Q: The target is YhcF, a GntR-family DNA-binding transcriptional regulator from Staphylococcaceae: MSNLLNEKMPIYEQIRNWLADQIIDETLTEDDKIPSTNEIVTYFKVNHITVSKGVTELVDEGVLYKKRGVGMFVAEGAREKLLASRRQGFVENYLKPMLEEAKKLDLSESDIQKMIDKNGSESE

The starting binder is a nanobody: QVQLVESGGGLVQAGGSLRLSCAASGRTKRLKASGWFRQAPGKEREFVAAINLLINITYYADSVKGRFTISRDNAKNTVYLQMNSLKPEDTAVYYCAAALQFSDDYRDENWADYWGQGTQVTVSS

The predicted pose of the binder on its target:
Amino acid sequence: MSNLLNEKMPIYEQIRNWLADQIIDETLTEDDKIPSTNEIVTYFKVNHITVSKGVTELVDEGVLYKKRGVGMFVAEGAREKLLASRRQGFVENYLKPMLEEAKKLDLSESDIQKMIDKNGSESE
Amino acid sequence: QVQLVESGGGLVQAGGSLRLSCAASGRTKRLKASGWFRQAPGKEREFVAAINLLINITYYADSVKGRFTISRDNAKNTVYLQMNSLKPEDTAVYYCAAALQFSDDYRDENWADYWGQGTQVTVSS
């Protein structure tokens, strides 16, 4: 297994997310060709079927489009679509778990806000 | 646009080594691939090596596999060709190439959007 991947999430989903991150970060933009399936297979050291599954999910979501015999390309509006999906997931995947743990630790909203202020400023 | 400038060419004895550099300048953010071609006198330009700039996967012509290594320094927008165990048949003008898209076949020079001016490599017996 590649050191770029972990065992906490299905491999195809990690590949899907890696491609999505390139689009969100604007490393890949509208009408850019993504790396070939063979290149992704080599990079992650995973099988072709697993890569194809991750790529196909992005095609089905309208994030990528296929040019038959040529490859996969970033669709118009892909970044906006991914951002909307990620923001919707932010509450469920990050905010709610954080608030649940905070409740277990007897942290108030004020305590959390102080933590945000301290750590937000330090990352600057 | 993008400008490519090669350097590091010269005269070397057979069995020796040279390192070529290709410095890219201008609007380099969107480059997806870079590579090297060479042209010996009276011959057609031929593929030497290429690198996928996102994931650093490399490709080589059979004639140079095991002897040449392509690499990059992203901070300097520079791609290198380390040439070891040089042979007289490696004598050629070496051209840097770069592209705005990934390719499925780097041997076909049609993938390249930008070309350098070339640097001479001469390998003597």

How does it sit on the target?

A: All structures and binding outcomes here are computed, not measured. Numbering runs sequentially along each chain, not by an antibody scheme.

In CDR1, R30 and K32 form salt bridges with target D32. CDR2 lays L54, I55 and I57 across target W18, P35, E39, T42 and Y43, while N52 and Y59 hydrogen-bond to that same E39. CDR3 meets the target from K33 to P35.

Q: What does N52E/L54W/F102W do?

A: N52 bonds to target E39, L54 rests on target W18 and P35, and F102 on target I34 and P35. The candidate scores far below the starting design, our reference. It has no reliable pose; charge repulsion from target E39 or the bulky tryptophans could be responsible.

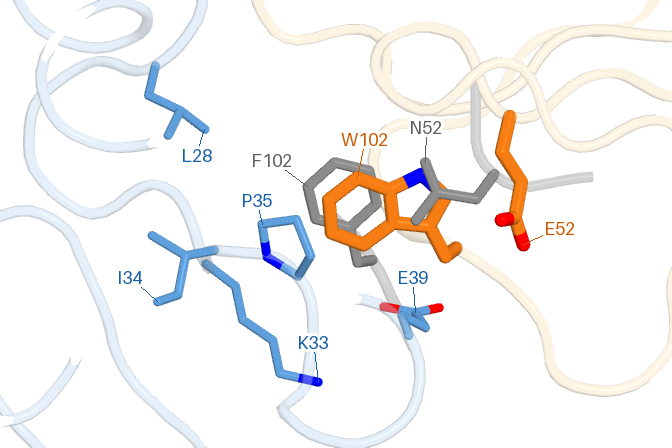
F102W and N52E near target I34, P35 and E39, with old side chains gray, new ones orange and target residues blue. Each close-up shows one of several predicted models, with close polar atoms joined by dashes; the text goes by what most predictions agree on, which may be fewer bonds.

Q: And I57L/Y59I/F102G?

A: I57 lies against target E39 and T42, Y59 bonds to E39, and F102 covers target I34 and P35. This is a far poorer predicted binder, with no dependable placement. Losing the tyrosine hydroxyl and the whole side chain at 102 may cost both hydrogen bonding and packing.

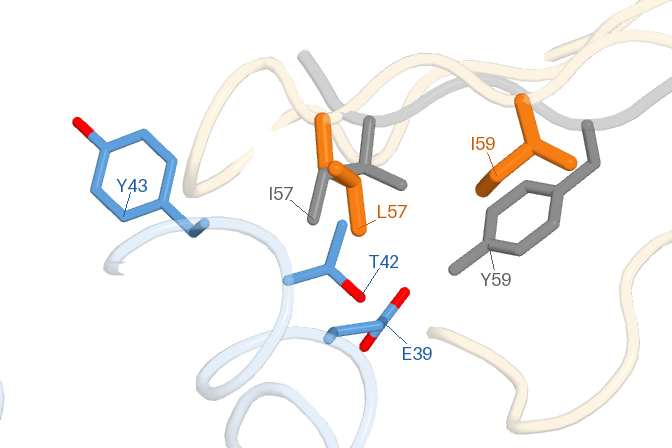
I57L and Y59I beside target E39, T42 and Y43.

Q: What about Q101E/S103W/D104Q, in CDR3?

A: Q101 bonds to the backbone of target K33, D104 pairs with its charge, and S103 has no steady partner. Predicted binding is far weaker and the pose uncertain. Neutralizing D104, or putting an acid near target D32, could contribute.

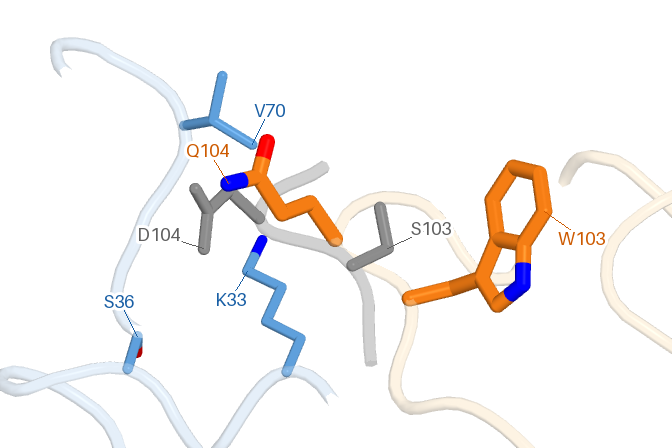
D104Q and S103W near target K33, S36 and V70.

Q: How does I57V fare alone?

A: It trims the side chain touching target E39 and T42, and scores below the reference. No clear pose emerges, but valine may be too short to pack there.

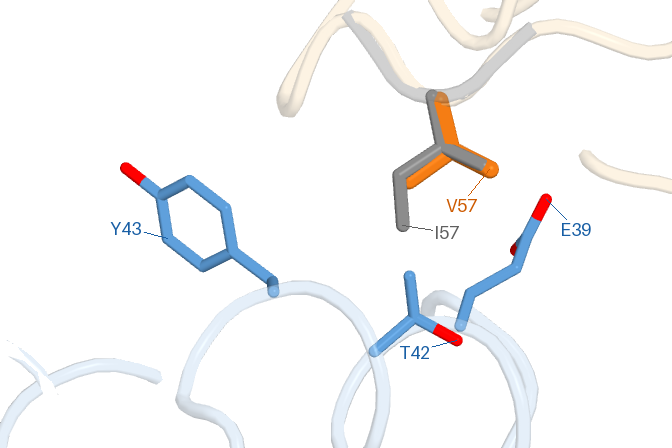
I57V beside target E39, T42 and Y43.

Q: And L54W/S103A?

A: L54 touches target W18 and P35, while S103 lacks a steady contact. The candidate is expected to be a much weaker binder and cannot be placed reliably. Tryptophan may crowd the patch, though its effect is not isolated.

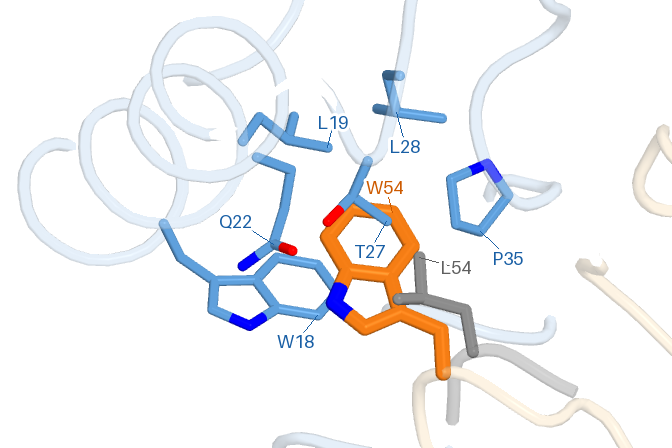
L54W among target W18, Q22, L28 and P35.

Q: What happens with D104S?

A: D104 makes the salt bridge to target K33. With serine, the nanobody is predicted to bind more weakly. Its pose is unsettled, but this single swap suggests that the charge pair matters.

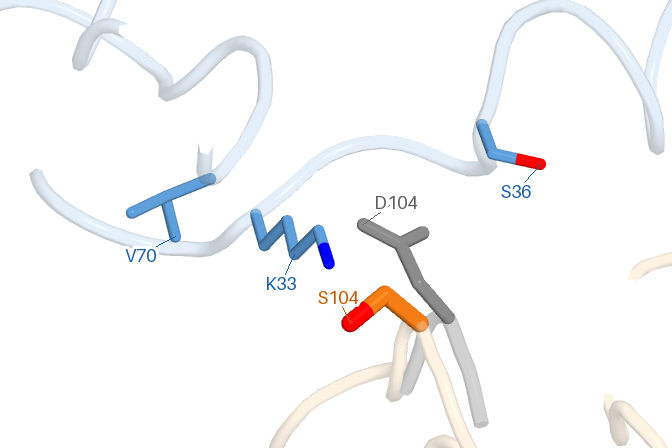
D104S near target K33, S36 and V70.

Q: And F102L?

A: F102 sits on target I34 and P35. This candidate is a better predicted binder and becomes the reference. Leucine keeps those contacts and adds target K33. Binder I55 gains target P35 and Q101 bonds to the target's D31 backbone, while L54 leaves target W18 and I57 leaves target E39. The smaller hydrophobic group may let the loops settle differently.

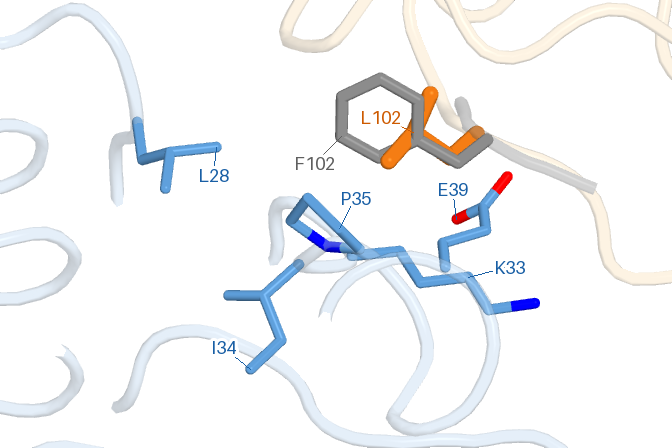
F102L beside target K33, I34 and P35.

Q: What does I55L change?

A: I55 now touches target W18, P35, E39 and Y43. The swap is predicted to bind more tightly and is kept. Leucine has the same partners, though binder I57 regains target E39, Q101 loses its bond to target D31, and L102 leaves target I34. Branching farther from the backbone may fit this largely nonpolar patch better.

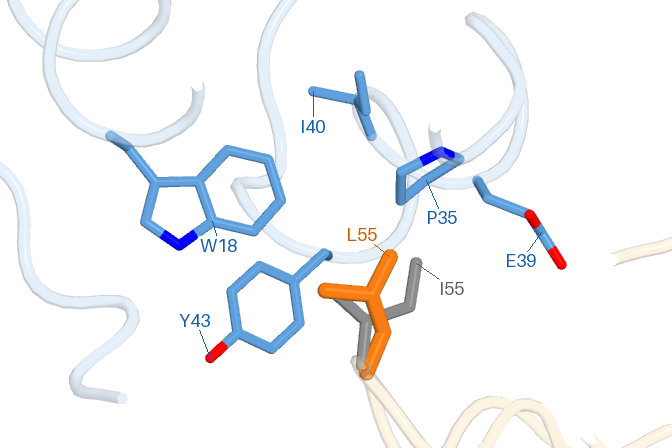
I55L among target W18, P35, E39 and Y43.

Q: How about L54P/I57G/Y106W?

A: L54 contacts target P35, I57 contacts target E39 and T42, and Y106 grazes E39. The candidate scores far below the reference. Binder P54 meets target L28 and P35 and makes a backbone hydrogen bond to target Q22, and W106 bonds to target E39, but G57 only brushes target Y43. Lost packing at 57 or altered loop flexibility may outweigh the gains.

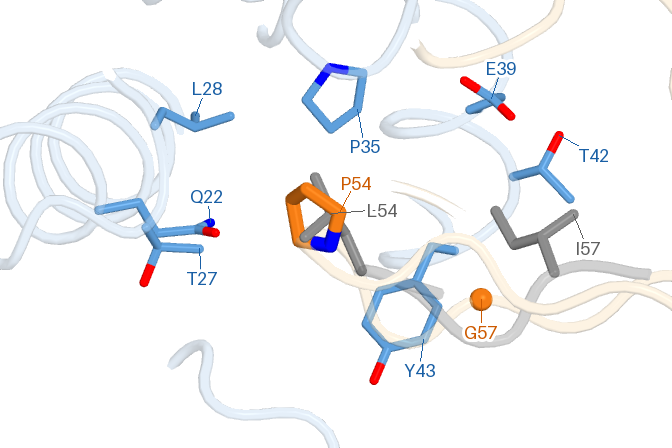
L54P and I57G near target Q22, L28, P35 and Y43.

Q: And L54M/I57L/D105N?

A: L54 rests on target P35 and I57 on target E39 and T42; D105 has no stable partner. Expected to be a stronger binder, this becomes the reference. M54 adds target Q22 and L28, L57 keeps the old contacts, and N105 stays unengaged. Methionine's flexible reach plausibly helps, but the credit cannot be divided.

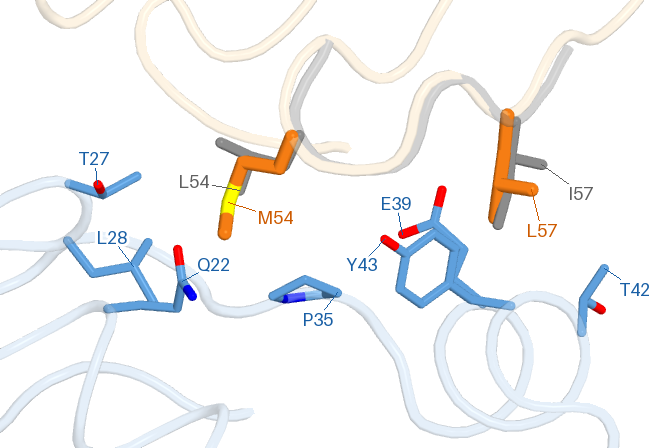
L54M and I57L near target Q22, L28, P35, E39 and T42.

Q: What comes of L102F/R107Y/A112Y?

A: L102 touches target P35; the other two have no steady contact. The result is a poorer predicted binder. F102 regains target I34 and M54 adds target W18, but Q101 loses its bond and packing with target D32. That fits the earlier preference for leucine, although the tyrosines may contribute.

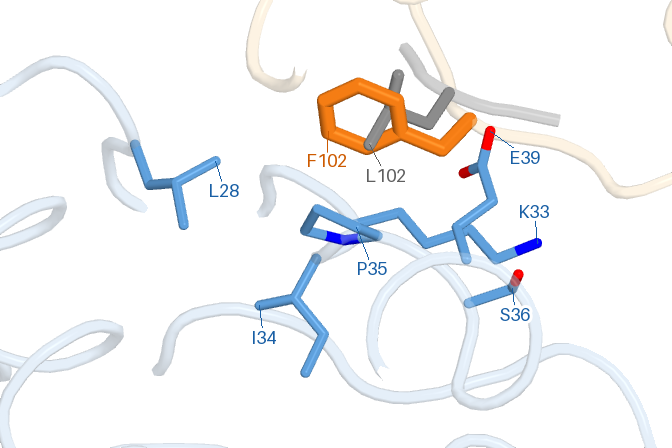
L102F beside target K33, I34 and P35.

Q: And L57M/S103A/Y106P?

A: L57 lies on target E39 and T42, while S103 and Y106 skim target K33 and E39 respectively. This candidate is predicted to bind far more weakly and lacks a trustworthy pose. Proline might distort CDR3, but the cause is unresolved.

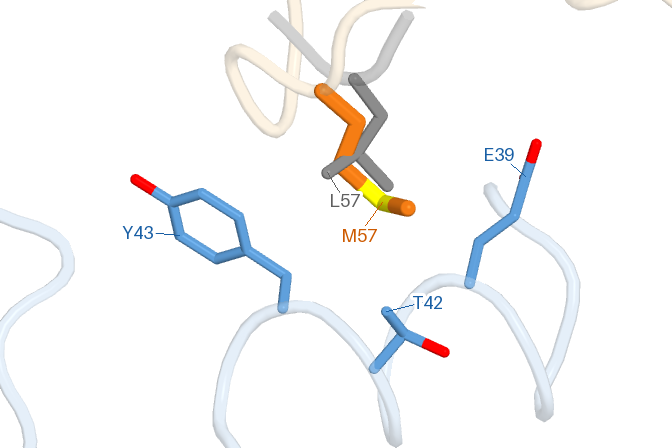
L57M beside target E39, T42 and Y43.

Q: What about R30N/M54V/D104H?

A: R30 bonds to target T29, M54 spans target Q22, L28 and P35, and D104 pairs with target K33. The candidate scores below the reference. N30 disengages, V54 keeps only target P35, and H104 merely grazes target K33. Q101 shifts its bond from target D32 to the D31 backbone. Shorter reach and the lost charge pair could each matter.

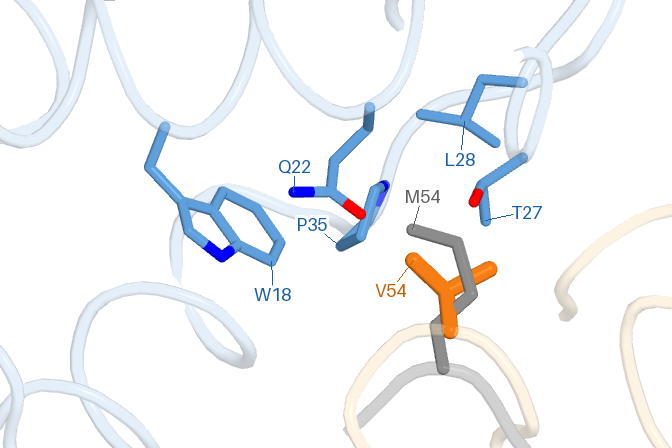
M54V near target Q22, L28 and P35.

Q: How does Y59K do?

A: Y59 hydrogen-bonds to target E39. The swap gives a far poorer predicted binder. Despite its complementary charge, lysine finds no lasting contact, suggesting that the rigid ring holds the hydroxyl just where the glutamate can use it.

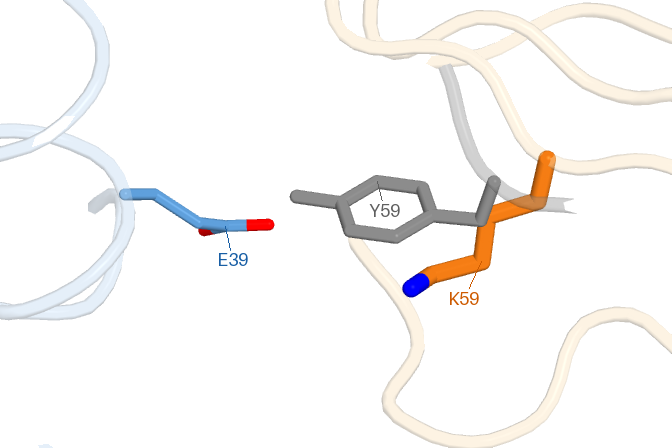
Y59K near target E39.

Q: And going back with L55I?

A: L55 nestles against target W18, P35, E39 and Y43. The reversal is predicted to bind much more weakly. Isoleucine retains those neighbours, but binder N52 loses its bond to target E39, so branching at 55 may influence the nearby polar contacts.

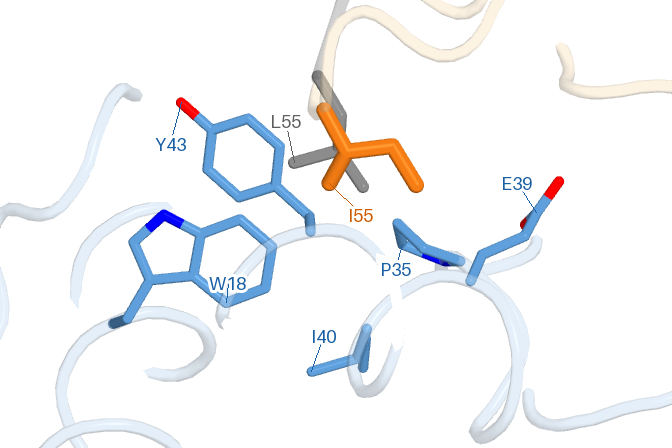
L55I among target W18, P35, E39 and Y43.

Q: What about K29S/S34A, in CDR1?

A: Neither old residue steadily touches the target. The candidate scores above the reference and replaces it. The new residues stay out of contact too, but binder R30 gains a bond to the backbone of target E26. The effect may be indirect, through loop shape, and neither swap is isolated.

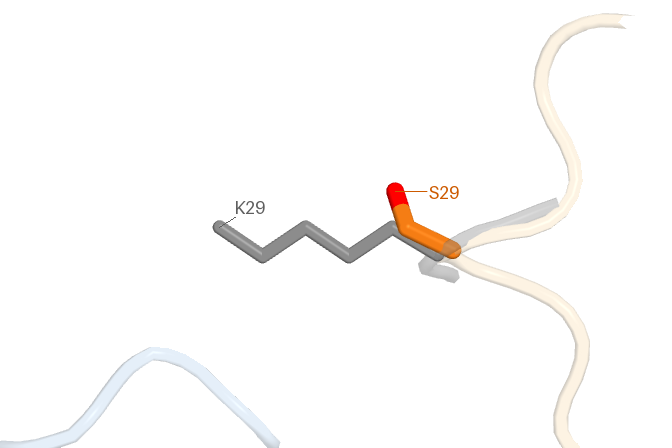
K29S, with no target residue close enough to draw.

Q: And N52R/L57D/L102I?

A: N52 bonds to target E39, L57 touches target E39 and T42, and L102 touches target P35. This is expected to be a far weaker binder, with no convincing pose. Aspartate may repel target E39, and arginine may be too large for position 52.

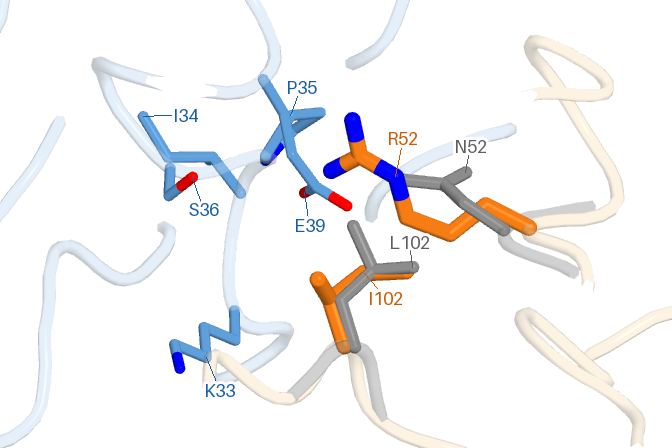
L102I and N52R laid onto the earlier design's pose, near target K33, P35 and E39.

Q: What does M54R/Y106R do?

A: M54 now contacts target M1, T27, L28 and P35, and Y106 lightly touches target E39. The candidate scores far below the reference. Its placement is uncertain, but a charge may be poorly tolerated on methionine's mostly nonpolar patch.

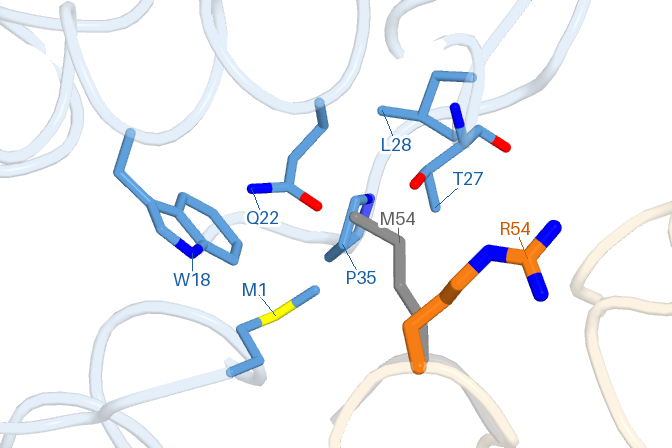
M54R laid onto the earlier design's pose, near target M1, T27, L28 and P35.

Q: Which design is best overall?

A: The one carrying K29S/S34A/L54M/I55L/I57L/F102L/D105N, predicted to bind far more tightly than the start, with a confidently modelled interface: QVQLVESGGGLVQAGGSLRLSCAASGRTSRLKAAGWFRQAPGKEREFVAAINLMLNLTYYADSVKGRFTISRDNAKNTVYLQMNSLKPEDTAVYYCAAALQLSDNYRDENWADYWGQGTQVTVSS

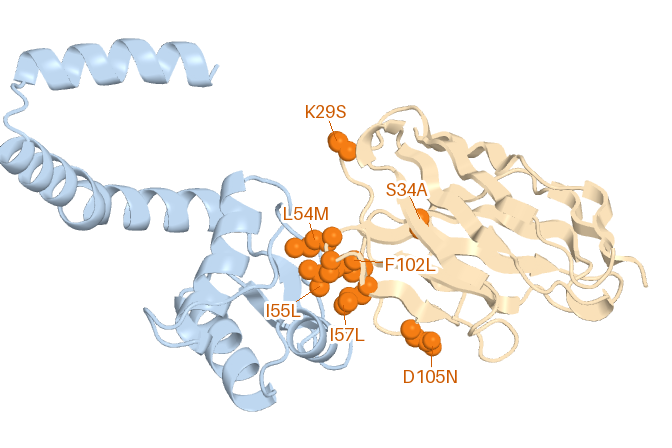
The final complex, with the target pale blue, the binder pale orange and side chains that differ from the start as orange spheres.

Q: So what does this target want from a binder?

A: The predictions favor medium-sized hydrophobic side chains around target P35 and its neighbours. Single swaps support leucine at binder positions 55 and 102. Methionine at 54, reaching target L28, and leucine at 57, against target E39 and T42, are supported only in combination.

Around that core, they favor keeping well-placed polar partners: N52 and Y59 for target E39, R30, K32 and Q101 for target D32, and D104 for target K33.

They argue against shortening 57, isoleucine at 55, lysine at 59 and removing the acid at 104. Less certainly, because those swaps come in groups, they disfavor a charge at 52 and tryptophan or arginine at 54.